User: The target is an acyl carrier protein from Fulvivirga.

Target sequence: MANNVDKDKIQNFIINELSALLKIDSDKIDPSIEFLNLGIDSLTGLNLMTKLENLLKMELDPIMFWNYPTIEKLSEHLSTKTSAL

Starting antibody Fv: VH: EVQLQESGPSLVKPSQTLSLTCSVTGDSIYPESRSWIRKFPGNKLEYMGYIAPDGGTVYHPSLKSRISITRDTSKNQYYLQLNSVTTEDTATYYCASMSGNVWGAGTTVTVSS VL: DIVLTQSPATLSVTPGDSVSLSCRASQSISYLLHWYQQKSHESPRLLIKYASTLLSGIPSRFSGSGSGTDFTLSINSVETEDFGMYFCQQGFQPPFTFGGGTKLEIK

Advisor: All structures and binding effects here come from computed models of the complex, not from measurements.

User: Numbering each chain sequentially, what do VH Tyr50Thr and VL Leu32Met do?

Advisor: They give a large predicted loss. In the parent sequence, VH Tyr50 grazes target Trp66, and VL Leu32 rests against target Leu46 and Pro62. The mutant has no reliable modelled placement, so its contacts are unknown and neither mutation can be singled out.

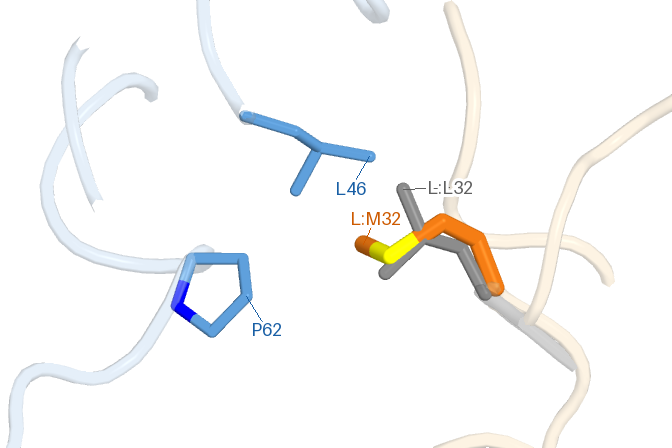
VL Leu32Met is overlaid on the parent pose near target Leu46 and Pro62, with the old side chain gray, the new one orange and target residues blue. Throughout, dashed lines are the polar contacts of just the one model drawn; only those that persist from model to model count as bonds in the text.

User: What about VH Tyr50Glu with VL Tyr50Phe?

Advisor: This pair is expected to hurt badly, and the binding position becomes uncertain. VL Tyr50 lies against target Asp61 and Pro62 and hydrogen-bonds to Asp61 through a hydroxyl that phenylalanine lacks. The VH glutamate also brings charge to a site beside target Trp66, so either could matter.

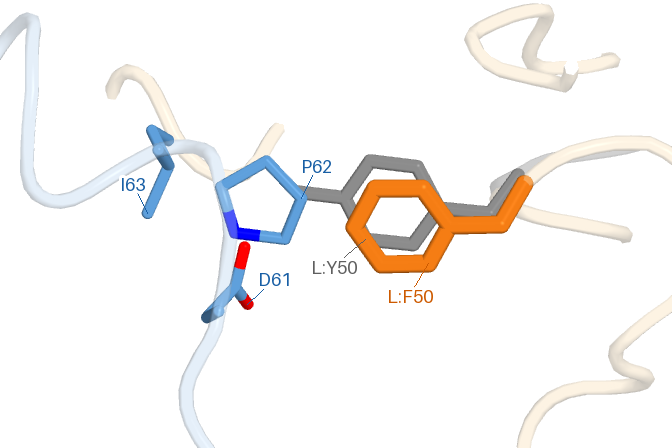
VL Tyr50Phe is overlaid on the parent pose beside target Asp61, Pro62 and Ile63.

User: And VH Tyr50His, VH Asp54Ser and VL Leu32Lys?

Advisor: The calculation strongly disfavors them and finds no dependable pose. VH Asp54 normally touches target Pro69, while lysine puts a charge where VL Leu32 meets nonpolar target Leu46 and Pro62. That mismatch is a plausible cause, but VH Tyr50 is replaced too.

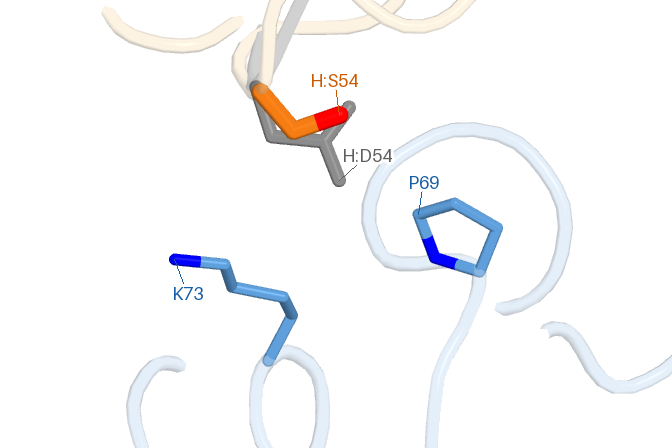
VH Asp54Ser is overlaid on the parent pose near target Pro69 and Lys73.

User: How do VL Ser30Thr and VL Tyr50Trp fare?

Advisor: A large loss is predicted, again without a trustworthy pose. VL Ser30 only brushes target Leu46, and threonine is a modest change there. Tryptophan may fit poorly in the tyrosine's place against target Asp61 and Pro62, though that is an inference.

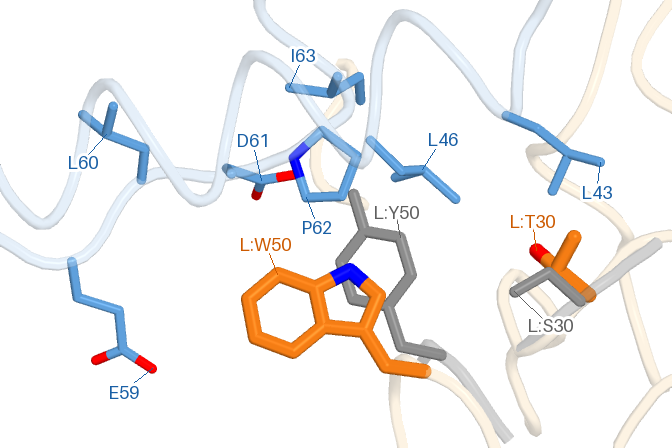
VL Tyr50Trp and Ser30Thr are shown with target residues including Leu46, Asp61 and Pro62.

User: What happens with VH Ser99Asn and VL Ser30Val?

Advisor: They are expected to help, and this mutant becomes the parent sequence. VL Val30 settles against target Leu46, plausibly because a nonpolar side chain suits leucine better than serine does. VH Asn99, like the serine, only skims target Ile63. Elsewhere, VH Asp54 gains a salt bridge to target Lys73, and VL Phe92 loses contact with target Leu43. The two mutations share the credit.

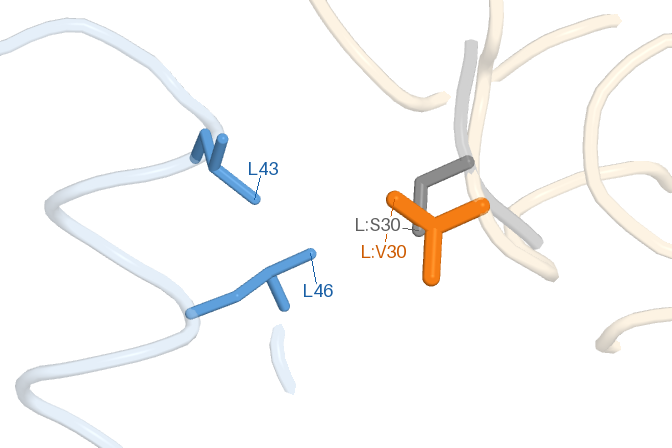
VL Ser30Val is shown with target Leu43 and Leu46.

User: What about VH Asp54Trp, Met98Phe and Asn99Tyr?

Advisor: These are strongly disfavored by the calculation. VH Trp54 touches target Pro69 and Lys73 and hydrogen-bonds to the backbone of target Asn67, but the salt bridge is gone. VH Phe98 keeps methionine's contacts with target Ile63 and Trp66, and VH Tyr99 sits more fully against Ile63. Losing the charge pair may outweigh the added contacts, though they leave the size of the drop unexplained.

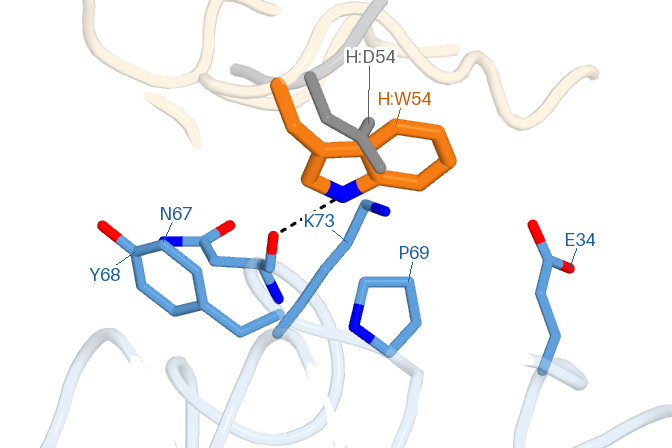
VH Asp54Trp is shown with target residues including Asn67, Pro69 and Lys73.

User: And VH Met98Trp with VL Val30Phe and Phe92Thr?

Advisor: The predicted loss is large, with no credible placement. Bulky rings replace VH Met98, against target Ile63 and Trp66, and VL Val30, against target Leu46. Threonine removes the VL Phe92 ring that lies against target Ser42. Crowding or lost packing could be responsible.

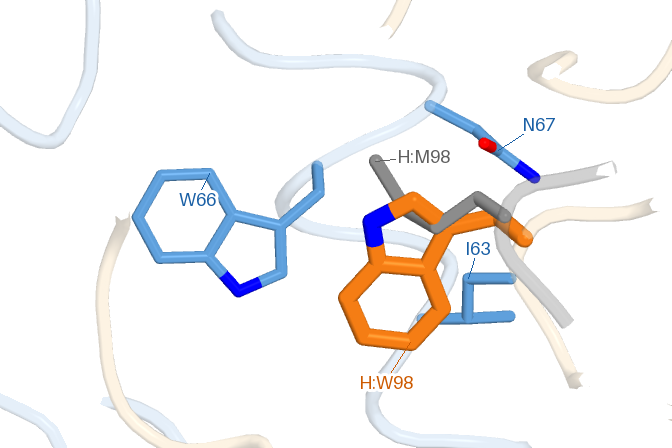
VH Met98Trp is shown with target Ile63, Trp66 and Asn67.

User: What do VL Tyr31Ile and Phe96Ile do?

Advisor: They are expected to hurt severely and leave the pose unresolved. VL Tyr31 lightly touches target Leu46, Met49 and Pro62, while VL Phe96 leans on target Trp66. Isoleucine is hydrophobic, but may not replace the reach and flat face of these rings.

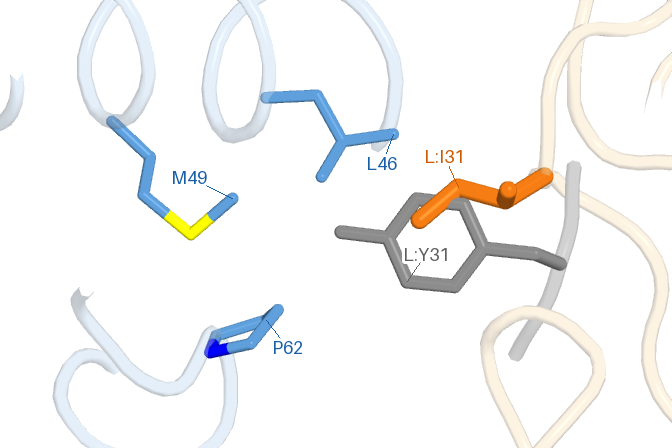
VL Tyr31Ile is shown with target Leu46, Met49 and Pro62.

User: How about VH Ile29Val, Glu32Asp and Ser33Gly?

Advisor: The prediction is essentially unchanged, so the parent sequence stays. VH Gly33 gives up serine's hydrogen bonding to target Asn67, but VH Asp32 forms a bond to it where glutamate made only faint contact, and VH Ala52 moves against it. These changes may offset each other. VH position 29 has no consistent target contact either way.

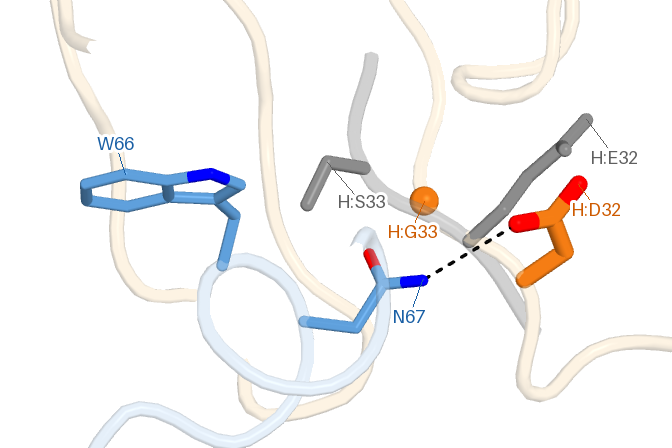
VH Ser33Gly and Glu32Asp are shown with target Trp66 and Asn67.

User: What about VH Tyr50Val with VL Leu32Ile and Tyr50Gly?

Advisor: The calculation disfavors this mutant heavily and cannot place it reliably. Glycine removes the VL side chain that meets target Asp61 and Pro62, isoleucine reshapes the surface facing target Leu46, and valine removes the VH ring near target Trp66. Their effects cannot be separated.

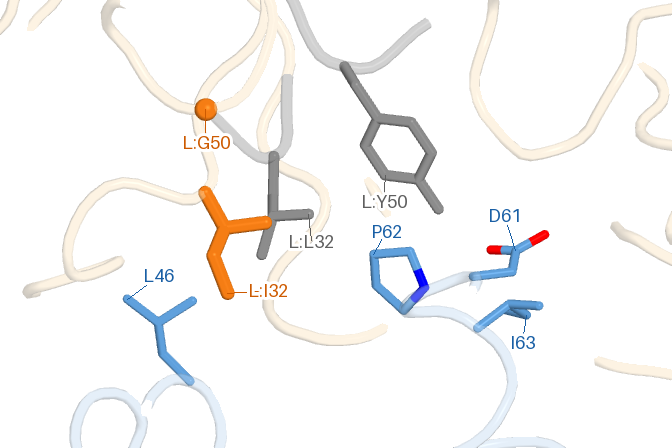
VL Leu32Ile and Tyr50Gly are shown with target Leu46, Asp61, Pro62 and Ile63.

User: And VL Phe92Ser with Pro94Tyr?

Advisor: A large predicted loss follows, and the pose shifts. VL position 92 loses its packing and backbone hydrogen bond with target Ser42, and VL position 94 leaves target Trp66. Neither new residue finds a lasting contact, and VH Ser33 loses its backbone bond to target Asn67. This suggests the VL loop helps position the whole antibody.

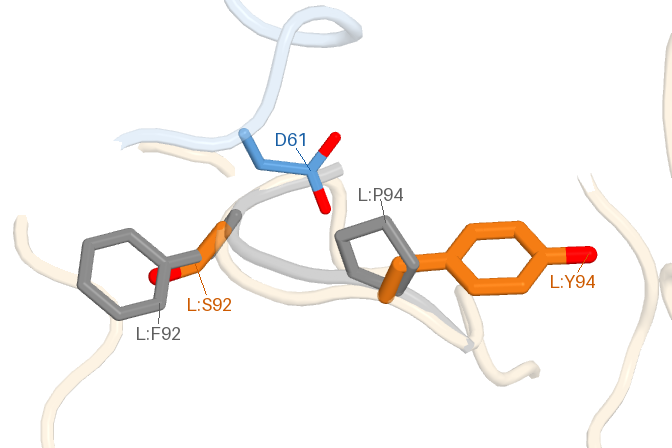
VL Phe92Ser and Pro94Tyr are shown near target Asp61, with the old binder overlaid on the new pose.

User: What happens with VH Tyr50Met and Pro53Phe?

Advisor: They are expected to hurt greatly, and no convincing pose emerges. VH Pro53 nestles against target Asn67, where phenylalanine could add crowding and loosen the loop. Every mutant so far that replaces VH Tyr50 fares poorly despite its light contact with target Trp66, although each carries other mutations.

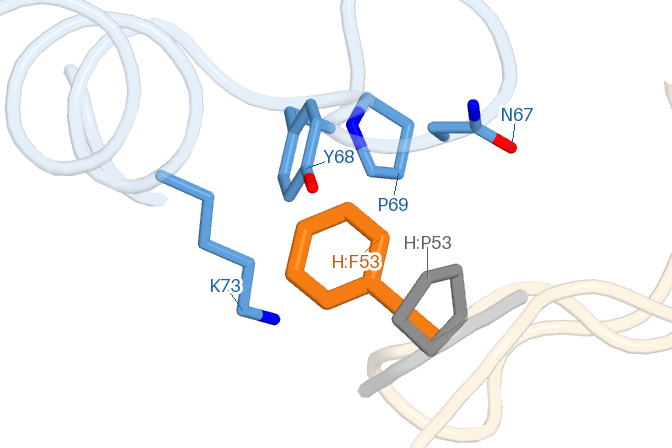
VH Pro53Phe is overlaid on the parent pose near target Asn67, Tyr68, Pro69 and Lys73.

User: How do VH Ser33Asp and VL Leu32Tyr fare?

Advisor: The result is a large predicted loss with an uncertain pose. Aspartate adds size and charge where VH Ser33 hydrogen-bonds to target Asn67, and tyrosine enlarges the VL side chain against target Leu46 and Pro62. Either site may be short of room.

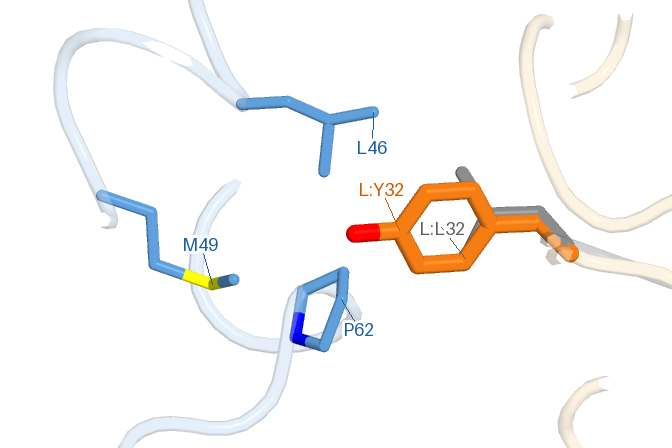
VL Leu32Tyr is overlaid on the parent pose near target Leu46, Met49 and Pro62.

User: What about VH Ile29Val, Pro31Ala and Ser33Gly?

Advisor: This set is favored by the calculation and becomes the parent sequence. VH Val29 makes no regular target contact, VH Ala31 grazes target Tyr68 as proline did, and VH Gly33 again sheds the bonds to target Asn67. VH Ala52 now meets Asn67, VL Tyr31 meets target Leu46 and VL Phe92 regains target Leu43, while VL Leu32 leaves target Pro62. The earlier neutral mutant differs only in having VH Pro31 and Asp32, so the advantage lies in Ala31, in keeping Glu32, or both. A more flexible loop may let the interface settle.

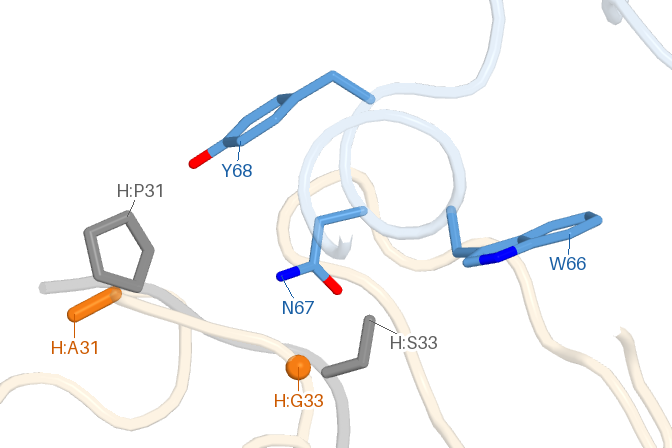
VH Ser33Gly and Pro31Ala are shown with target Trp66, Asn67 and Tyr68.

User: And VL Tyr50Glu with Gly91Leu?

Advisor: They bring a predicted gain and are carried forward. VL Leu91 reaches target Ile63, whereas glycine only skirted target Trp66. VL Glu50 keeps contact with target Pro62 but trades the hydrogen bond to target Asp61 for a normally unfavorable pairing of like charges. VH Met98 gains target Asn67, VL Gln93 gains Trp66 and VL Leu32 regains Pro62, though VL Phe92 loses its backbone bond to target Ser42. The added packing may outweigh the repulsion, but neither mutation is tested alone.

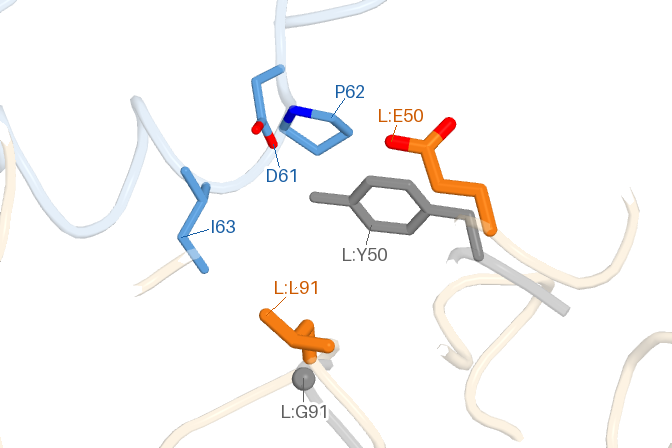
VL Tyr50Glu and Gly91Leu are shown with target Asp61, Pro62 and Ile63.

User: What do VH Met98Ile and VL Glu50Tyr do?

Advisor: They are predicted to make little difference, so the parent sequence stays. VL Tyr50 restores the bond to target Asp61 and adds one to the backbone of target Ile63. VH Ile98 keeps Ile63 but loses target Asn67, as does VH Ala52. VL Phe92 recovers its bond to target Ser42 while VL Gln93 loses its own, and Phe92 leaves target Leu43. These exchanges may cancel out.

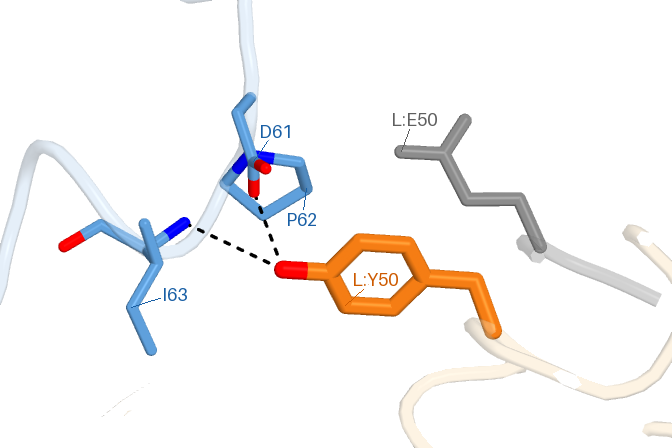
VL Glu50Tyr is shown with target Asp61, Pro62 and Ile63.

User: Which design is best overall?

Advisor: It combines VH Ile29Val, Pro31Ala, Ser33Gly and Ser99Asn with VL Ser30Val, Tyr50Glu and Gly91Leu. It shows a large predicted gain over the start, with a confidently modelled interface.

Final sequence: VH: EVQLQESGPSLVKPSQTLSLTCSVTGDSVYAEGRSWIRKFPGNKLEYMGYIAPDGGTVYHPSLKSRISITRDTSKNQYYLQLNSVTTEDTATYYCASMNGNVWGAGTTVTVSS VL: DIVLTQSPATLSVTPGDSVSLSCRASQSIVYLLHWYQQKSHESPRLLIKEASTLLSGIPSRFSGSGSGTDFTLSINSVETEDFGMYFCQQLFQPPFTFGGGTKLEIK

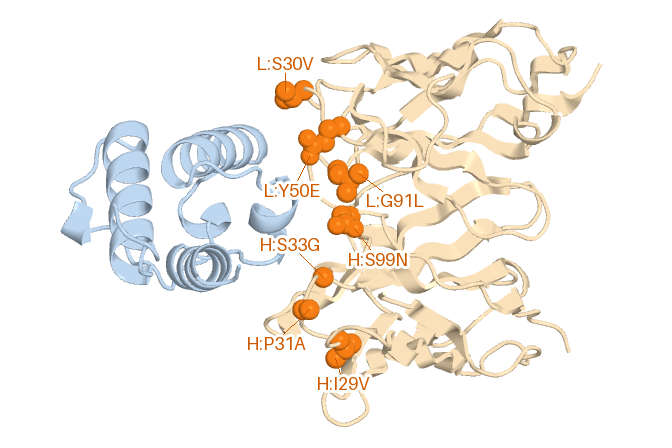
The final complex shows the target in pale blue, the binder in pale orange and the mutated side chains as orange spheres.

User: What does this target want from a binder?

Advisor: The predictions favor close, largely nonpolar packing on its helices. VL Val30, Tyr31 and Leu32 cover target Leu46, with Leu32 also reaching Pro62. VL Leu91, VL Phe96 and VH Met98 meet target Ile63, while VL Gln93, Pro94 and Phe96 surround target Trp66. The VL Phe92 ring covers target Ser42 and Leu43, and VL Gln93 hydrogen-bonds to Ser42.

Near target Asn67, the predictions favor compact residues such as VH Gly33, Ala52 and Pro53, with acidic VH Asp54 facing target Lys73. VL position 50 accommodates tyrosine or glutamate, so its bond to target Asp61 appears dispensable.

Mutants that replace VH Tyr50 or VL Leu32, remove the rings at VL 31, 92 or 96, or add aromatic bulk at VH 53, 54 or 98 are disfavored. Because these mutations come in combinations, each is a reason for caution rather than a proven cause.